The target is a two-component system response regulator, or possibly one domain of it: MSDSTAIVHLIDDDAAILKALKRLLITVGHRVEAHQSAESFLERHDRNAPGCAIVDLGLPGMNGLDVQDILAAEHAQCPVIFLTGQADVPATVRAMKAGAVDFLTKPVDADSLLAAVSKALEIDAQARQANARRYTAERRLASLTPREREVFRCVVAGRLNKQIAAELGTVEKTVKVHRARMMEKMGVRTVADLVRLGSLAGA

The starting binder is a nanobody, numbered sequentially along its chain: QVQLQESGGGLVQPGGSLRLSCAASGSWNSNQNVGWYRQAPGKQRELVAAIFPSGRTYYADSVKGRFTISRDNAKNTVYLQMNSLKPEDTAVYYCTATRGLYGALYWGQGTQVTVSS

A model of the two together, with the target as the first chain:
């Protein structure tokens, strides 16, 4: 659970709230960066760094929902928890549509906040792991020669080596060689894993 | 890609109960926001209930205490238990879900709920 590189961002224009929440989060072992404005957070945020953001909806200027819209438009990996002095239906609808992890009212219950942060960091870690797997699958698929890619397509379609040889105008021995090299480059031992890896890469 | 299918609607007398179900195909997990909306004839869609990845639930004032949203991840299904139904609850009910951090909102086909004496 604790990724020692993950950063919990706090965005609230109230310095007292920032101080209190920062102290709470640091006490349980989180790395914390506090920001008094949405602009400061967006300027300083490293979209490649693991973490999450706790964002006050009532920020002056650029509000908390605007922050989430910008992060979504940038495809940023930053799960968001909203804080609000008052939950209303329009804000809840927007938060839900934007994929917020949680939507908490002030005054914030410590256990609720810590649970929401833990969930947000879990979501972030899962998303980053999935992206890494997809990137690796895409690179492996791109490393296949044209012939190996033809064999890949046939294998994932469930064809036997004899059938692949007939379709490609070659012999089974040649298909076995290409299949072995393709499986090695894809880093899998079974057809089931090959199909799963191909699906991950969009093939 | 998630596809959503609602069920459980129907005709019921005032004071009665219904349980709506929303089943998902494809990738579904506890990381998605799920909402129930309704649309009565001649009115705009309104959010009735939502459940966040944290497990936090939200209910419109008009249904608080009468409706309960819940999630069964093992069955890949979200429920809306509707008790003490009133004629004002008559509407088409829609299940919605988001895809994590990207915020794409998927809608089901809707299920009719009719409350009449």
């Amino acid at each position: 659970m604790s990724d020692s590189t993950a950063i919990v961002h706090l965005i609230d224009d109230d310095a007292a709230i920032l101080k209190a929440l920062k102290r709470l989060l640091i006490t349980v072992g989180h790395r914390v960066e506090a920001h008094q404005s949405a602009e400061s957070f967006l300027e300083r945020h490293d979209r490649n760094a693991p973490g999450c953001a706790i964002v006050d909806l009532g920020l002056p200027g650029m509000n908390g929902l605007d922050v989430q819209d910008i992060l979504a438009a940038e495809h940023a990996q930053c799960p968001v928890i909203f804080l609000t002095g008052q939950a209303d239906v329009p804000a809840t609808v927007r938060a839900m549509k934007a994929g917020a992890v949680d939507f908490l009212t002030k005054p914030v219950d410590a256990d609720s906040l810590l649970a929401a942060v833990s969930k947000a960091l879990e979501i972030d870690a899962q998303a980053r792991q999935a992206n890494a797997r997809r990137y690796t699958a895409e690179r492996r698929l791109a490393s296949l020669t044209p012939r190996e890619r033809e064999v890949f397509r046939c294998v994932v379609a469930g064809r036997l080596n004899k059938q692949i040889a007939a379709e490609l105008g070659t012999v089974e021995k040649t298909v076995k060689v290409h299949r072995a090299r393709m499986m090695e480059k894809m880093g899998v031992r079974t057809v089931a894993d090959l199909v799963r890896l191909g699906s991950l890469a969009g093939a | 890609q998630v596809q959503l299918q609602e069920s459980g609607g129907g005709l019921v007398q005032p004071g009665g109960s219904l349980r709506l179900s929303c089943a998902a195909s494809g990738s579904w997990n506890s990381n998605q926001n799920v909402g129930w909306y309704r649309q009565a004839p001649g009115k705009q869609r309104e959010l009735v209930a939502a459940i966040f990845p944290s497990g936090r639930t939200y209910y419109a004032d008009s249904v608080k205490g009468r409706f309960t949203i819940s999630r069964d991840n093992a069955k890949n299904t979200v429920y809306l238990q509707m008790n003490s139904l009133k004629p004002e609850d008559t509407a088409v009910y829609y299940c919605t879900a988001t895809r994590g951090l990207y915020g794409a909102l998927y809608w089901g086909q809707g299920t009719q709920v009719t409350v009449s004496s």

Every structure and every change in binding described here is a computed prediction, and none is measured.

What does Y102->W, in the binder's CDR3, do to the starting design? The variant is about equally good as a predicted binder, so the start remains the current lead. Tyrosine rests against target H75 and hydrogen-bonds to Q77. The larger tryptophan instead covers target Q68, L71, A72, A76 and C78 and bonds to the A76 backbone, while binder N33 loses its bond to the target's M96 backbone. Gains and losses may cancel.

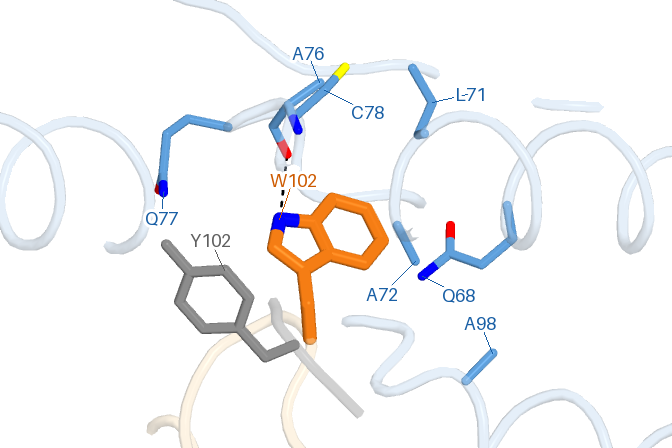
Y102->W near target L71, A72, A76 and Q77, with the old side chain gray, the new one orange and target residues blue. In every panel, a dashed line is a polar contact in that particular model; the text counts only contacts that most of the models share.

How do P53->R and R56->Y in CDR2 fare together with L101->K in CDR3? They make a far poorer predicted binder. In the current lead, P53 lies against target V101, R56 forms a salt bridge with target D102, and L101 only grazes the surface. The variant cannot be placed reliably, and no single mutation can be blamed.

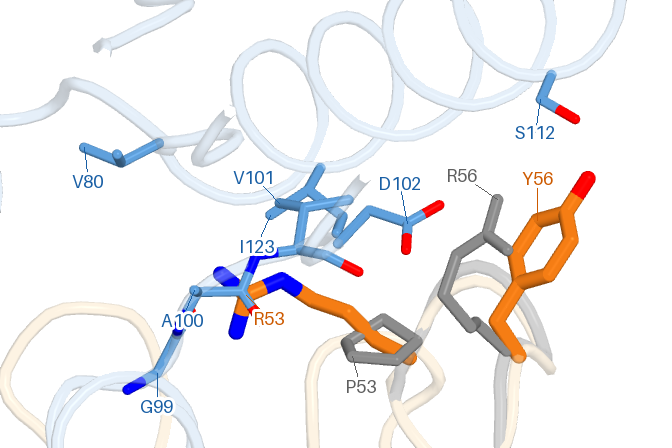
R56->Y and P53->R laid onto the earlier pose, near target V101 and D102.

What follows from S54->N in CDR2? The result is a far poorer predicted binder, with no dependable pose. Serine hydrogen-bonds to the backbone of target V101 through both its own backbone and its hydroxyl, and also bonds to D102. The longer asparagine may fit less well so close to this target strand.

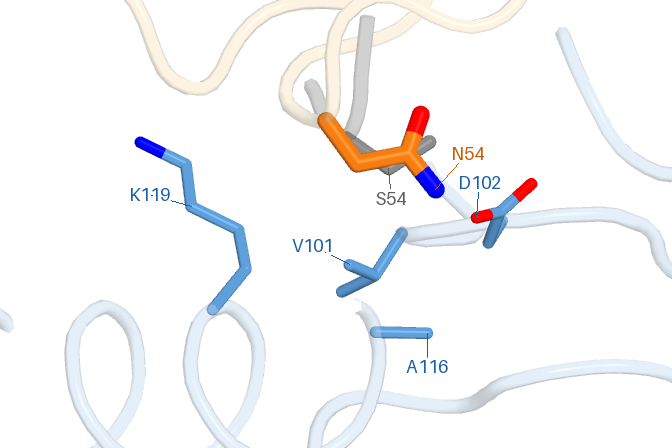
S54->N laid onto the earlier pose, beside target V101, D102 and K119.

What if CDR3 gains a side chain through G103->L? This variant is a much poorer predicted binder, and its placement is uncertain. The glycine only brushes target K97, A98 and G99. Leucine may crowd that surface, or the loop may need glycine's backbone freedom.

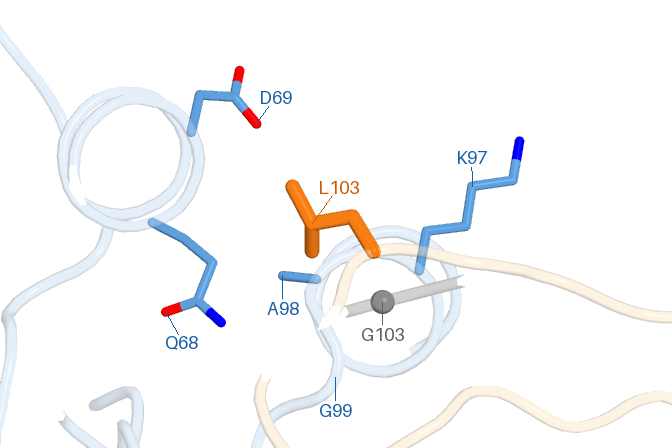
G103->L near target K97, A98 and G99.

How does R56->T in CDR2 compare with the current lead? It is a poorer predicted binder. Arginine lies against target D102 and pairs with its negative charge, a pairing that short, neutral threonine cannot supply. That loss is a plausible cause, though there is no trustworthy pose to confirm it.

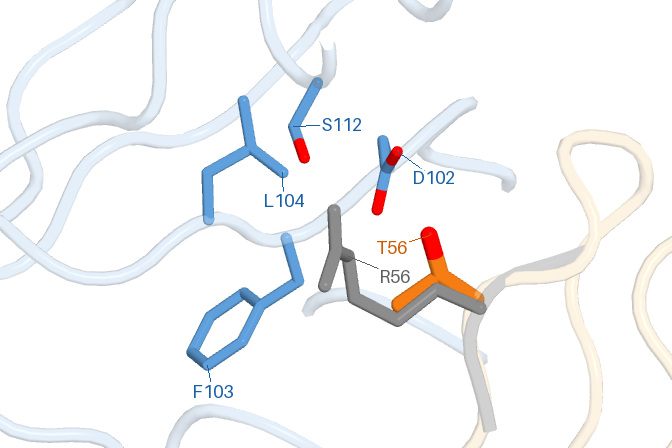
R56->T laid onto the earlier pose, near target D102, F103 and L104.

What comes of removing a hydroxyl from CDR2 with Y58->F? A better predicted binder emerges and becomes the current lead. The ring keeps its contacts with target V89 and T92 and adds D88. Binder L47 also reaches target T92, while binder N33 and Y37 lose their packing against target G99 and M96, respectively. The less polar ring may settle more comfortably on this largely nonpolar stretch of helix.

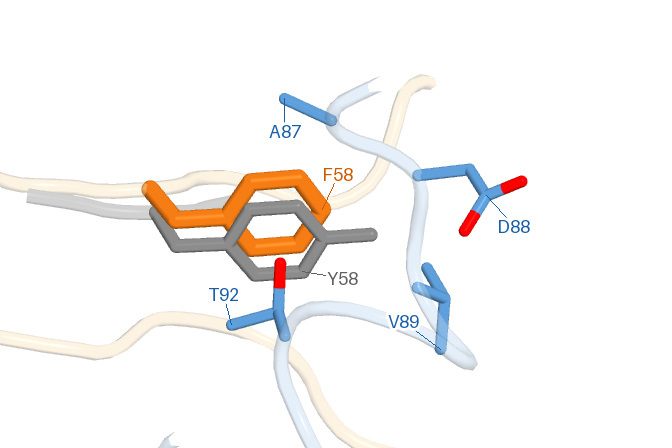
Y58->F beside target D88, V89 and T92.

Where does combining G35->L in CDR1, R56->I in CDR2 and G103->T in CDR3 take the design? It becomes a far poorer predicted binder, with no reliable placement. The two glycines lightly touch target M96 and K97, respectively, so added bulk could crowd the helix. Isoleucine also cannot reproduce R56's salt bridge to target D102 or the bond it now makes to the F103 backbone. These possible costs cannot be separated.

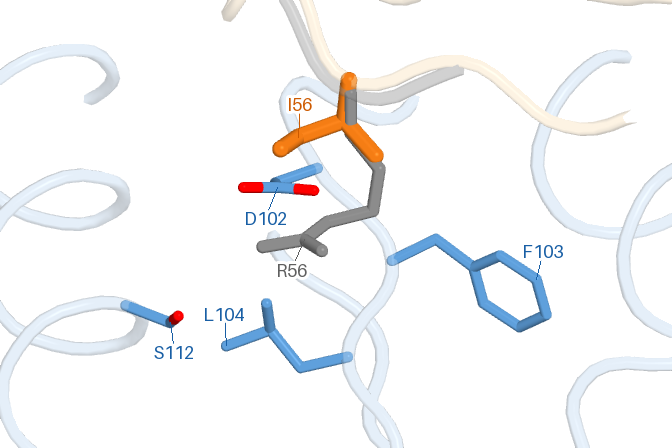
R56->I laid onto the earlier pose, near target D102, F103 and L104.

What is the effect of N33->K in CDR1? The variant is a much poorer predicted binder. Asparagine touches target M96 and hydrogen-bonds to the backbones of M96 and A100. Lysine's position is unresolved, but its long, charged chain probably cannot mimic a compact amide here.

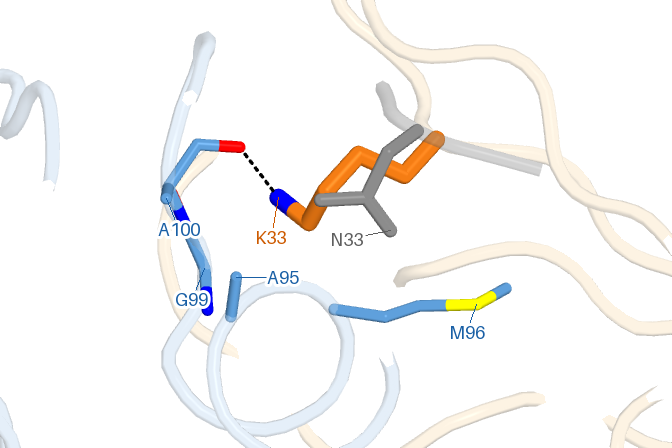
N33->K among target A95, M96, G99 and A100.

And F52->N, in CDR2? This gives a far poorer predicted binder that lacks a dependable pose. Phenylalanine spans target T92, A95 and M96 on the helix and the stretch from A100 to F103. A small polar side chain would presumably leave this mostly hydrophobic patch poorly filled.

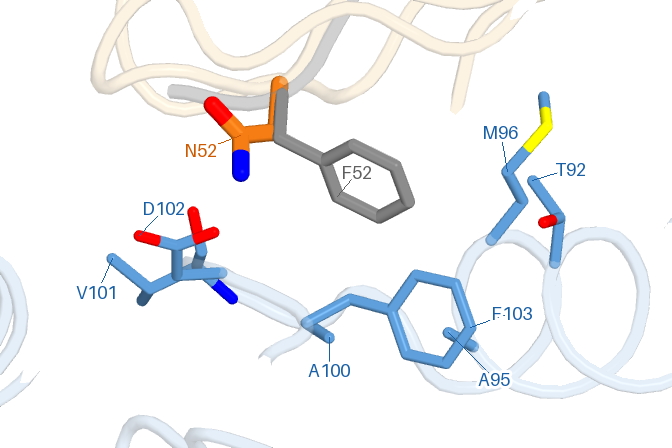
F52->N laid onto the earlier pose, among target T92, M96, V101 and F103.

Does R99->G in CDR3 make a difference? Yes, it yields a better predicted binder, which takes over as the current lead. The arginine has no lasting contact with the target, and the glycine merely skims the target's own G99, while binder L101 loses its packing against target I123. These contacts do not explain the gain; a change in how the loop bends is one possibility.

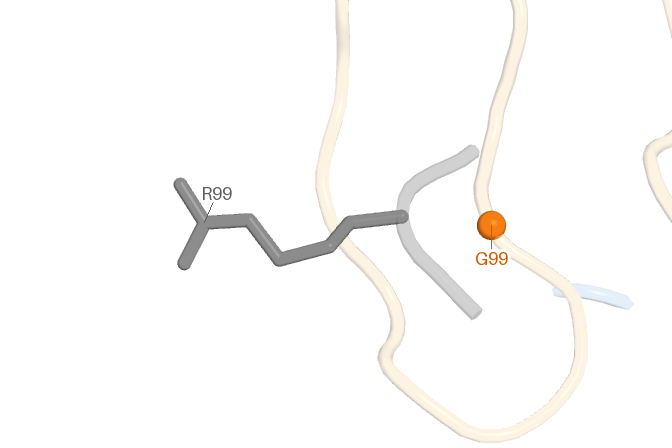
R99->G, with no target residue near enough to be drawn.

How does the design respond to L105->F in CDR3? It is a poorer predicted binder. Leucine makes no consistent contact in the current lead, whereas phenylalanine presses against target M96 and K97. Added contact is thus no guarantee of improvement, and the cost is not evident from the contacts.

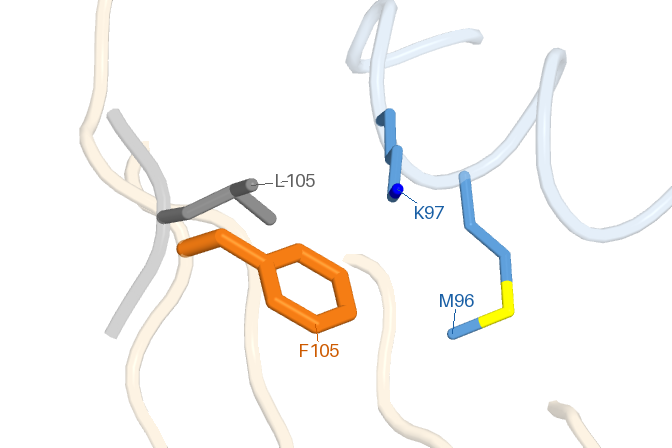
L105->F beside target M96 and K97.

Suppose CDR1 takes on a negative charge through G35->D: what then? The variant is a far poorer predicted binder and cannot be positioned with confidence. Glycine sits just within reach of target M96. Aspartate may crowd that methionine or bury a charge beside it, and crowding would also fit the earlier variant containing G35->L.

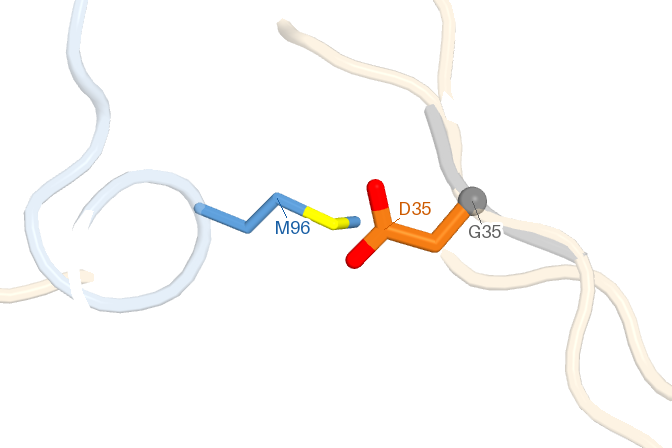
G35->D laid onto the earlier pose, next to target M96.

What does S54->N do now that the current lead carries Y58->F and R99->G? Again it makes a far poorer predicted binder, with an uncertain pose. Serine holds the same hydrogen bonds to target V101 and D102 as before, so the changes elsewhere appear not to have relaxed this site's preference.

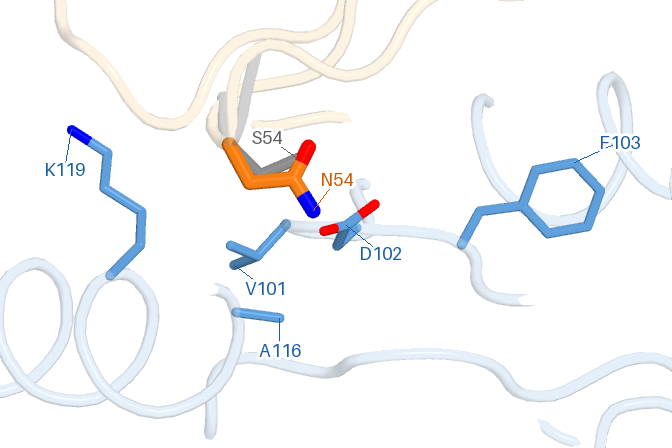
S54->N laid onto the earlier pose, near target V101, D102 and F103.

What if S54->N comes with G99->R and G100->N in CDR3? The combination is a poorer predicted binder. N54 keeps the backbone pairing with target V101 and the bond to D102, and touches K119, but serine's additional bond to the V101 backbone is gone. Neither new CDR3 residue holds a steady contact where the glycines skimmed the target, though binder L105 gains one with target K97. Both the missing bond and the restored arginine could contribute.

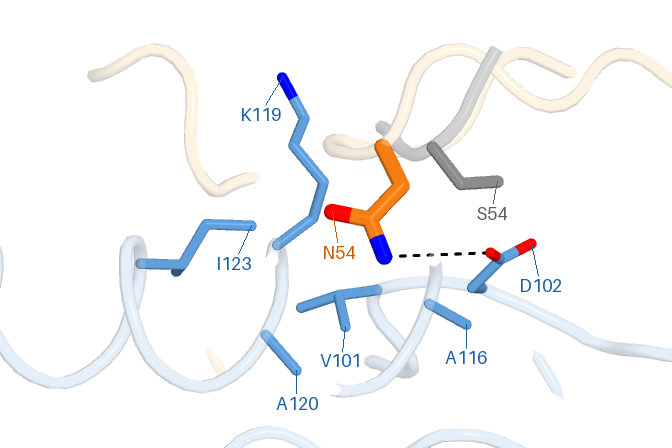
S54->N beside target V101, D102 and K119.

How does R56->P in CDR2 turn out? It produces a much poorer predicted binder. Proline touches target T105, giving up the D102 salt bridge, the F103 backbone bond and the contact with L104. Binder P53 and S54 gain contacts with target D102, but binder N31 loses target I123 and Q126, and binder L47 loses target M96. The arginine may therefore help seat the wider interface.

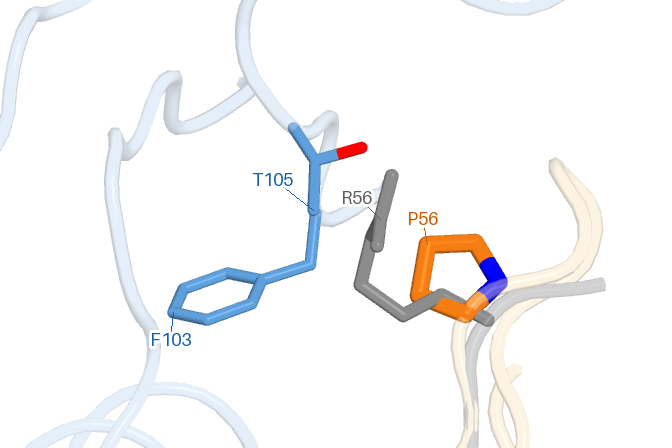
R56->P near target F103 and T105, with the old binder laid onto the new pose.

What happens with N33->M in CDR1? A far poorer predicted binder results. Methionine still meets target M96 but lacks the hydrogen bond to the A100 backbone, and binder F52 loses its own contact with target M96. Taken with N33->K, this suggests that the site needs a short polar group more than a long chain.

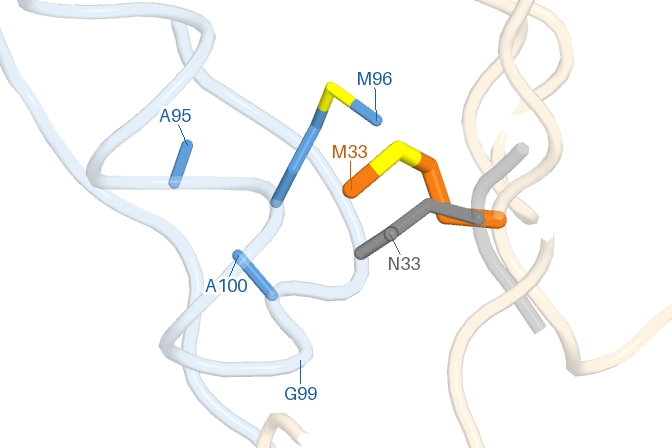
N33->M among target A95, M96, G99 and A100.

What do N29->S and Q32->Y in CDR1 do alongside L101->Q in CDR3? Together they give a better predicted binder, which becomes the current lead. Binder positions 29 and 32 have no persistent target contact before or after. Leucine lies against target Q77, C78 and P79, of which glutamine keeps only Q77, and binder T98 gains contact with target K97. A polar residue may suit this spot, or the binder's loops may sit differently, but no one mutation can take the credit.

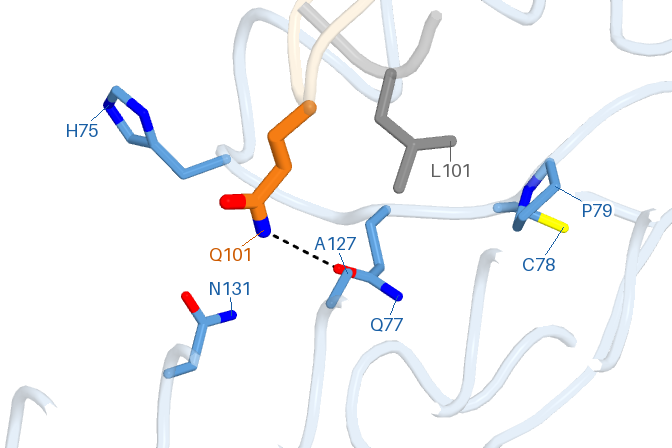
L101->Q near target Q77, C78 and P79.

What does a large aromatic ring do in CDR2, with R56->W? This variant is a far poorer predicted binder. Tryptophan lies against target T84, A87, F103 and T105 in a shifted pose, without arginine's D102 salt bridge or F103 backbone bond. Binder P53 and S54 gain contacts on the target strand, but as with proline, binder N31 loses target I123 and Q126 and binder L47 loses target M96. New packing apparently cannot replace arginine's polar interactions.

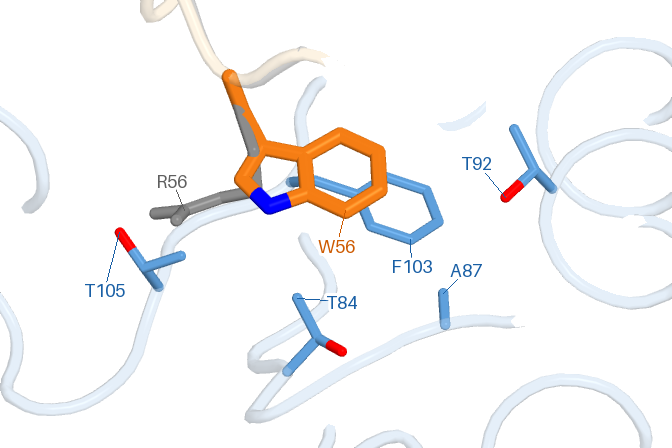
R56->W near target T84, A87, F103 and T105, with the old binder laid onto the new pose.

The best design overall carries N29->S, Q32->Y, Y58->F, R99->G and L101->Q. It is a far better predicted binder than the start, with a confidently modelled interface.

Its sequence is: QVQLQESGGGLVQPGGSLRLSCAASGSWSSNYNVGWYRQAPGKQRELVAAIFPSGRTFYADSVKGRFTISRDNAKNTVYLQMNSLKPEDTAVYYCTATGGQYGALYWGQGTQVTVSS

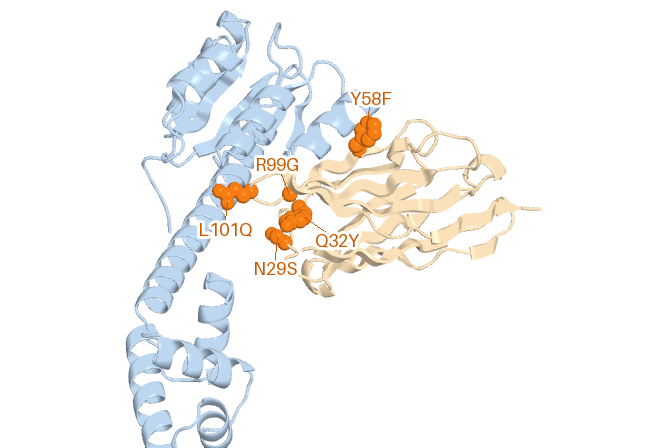
The final complex, with the target pale blue, the binder pale orange and the side chains that differ from the start as orange spheres.

Against this target, the predictions favor nonpolar cover for the helix bearing V89, T92, V93 and M96. The binder supplies it with phenylalanines at 52 and 58, supported by L47 and A50. Beside that patch, they favor closely fitted polar side chains: asparagine at binder position 33 for the target's A100 backbone, serine at 54 for target V101 and D102, and arginine at 56 for the charge of target D102 and the F103 backbone. Binder N31 also bonds to target K119 and Q126, and binder T98 rests on target M96, K97 and G99, though no variant tests either position.

There appears to be more freedom around the target's Q77 loop, where binder position 102 accepts tyrosine or tryptophan and 101 is glutamine in the best design. Elsewhere in the binder, the predictions favor glycine at 35, 99 and 103 and leucine over phenylalanine at 105. They disfavor lengthening the side chains at 33 and 54, swapping the ring at 52 for a small polar group, and trading the salt bridge at 56 for extra packing.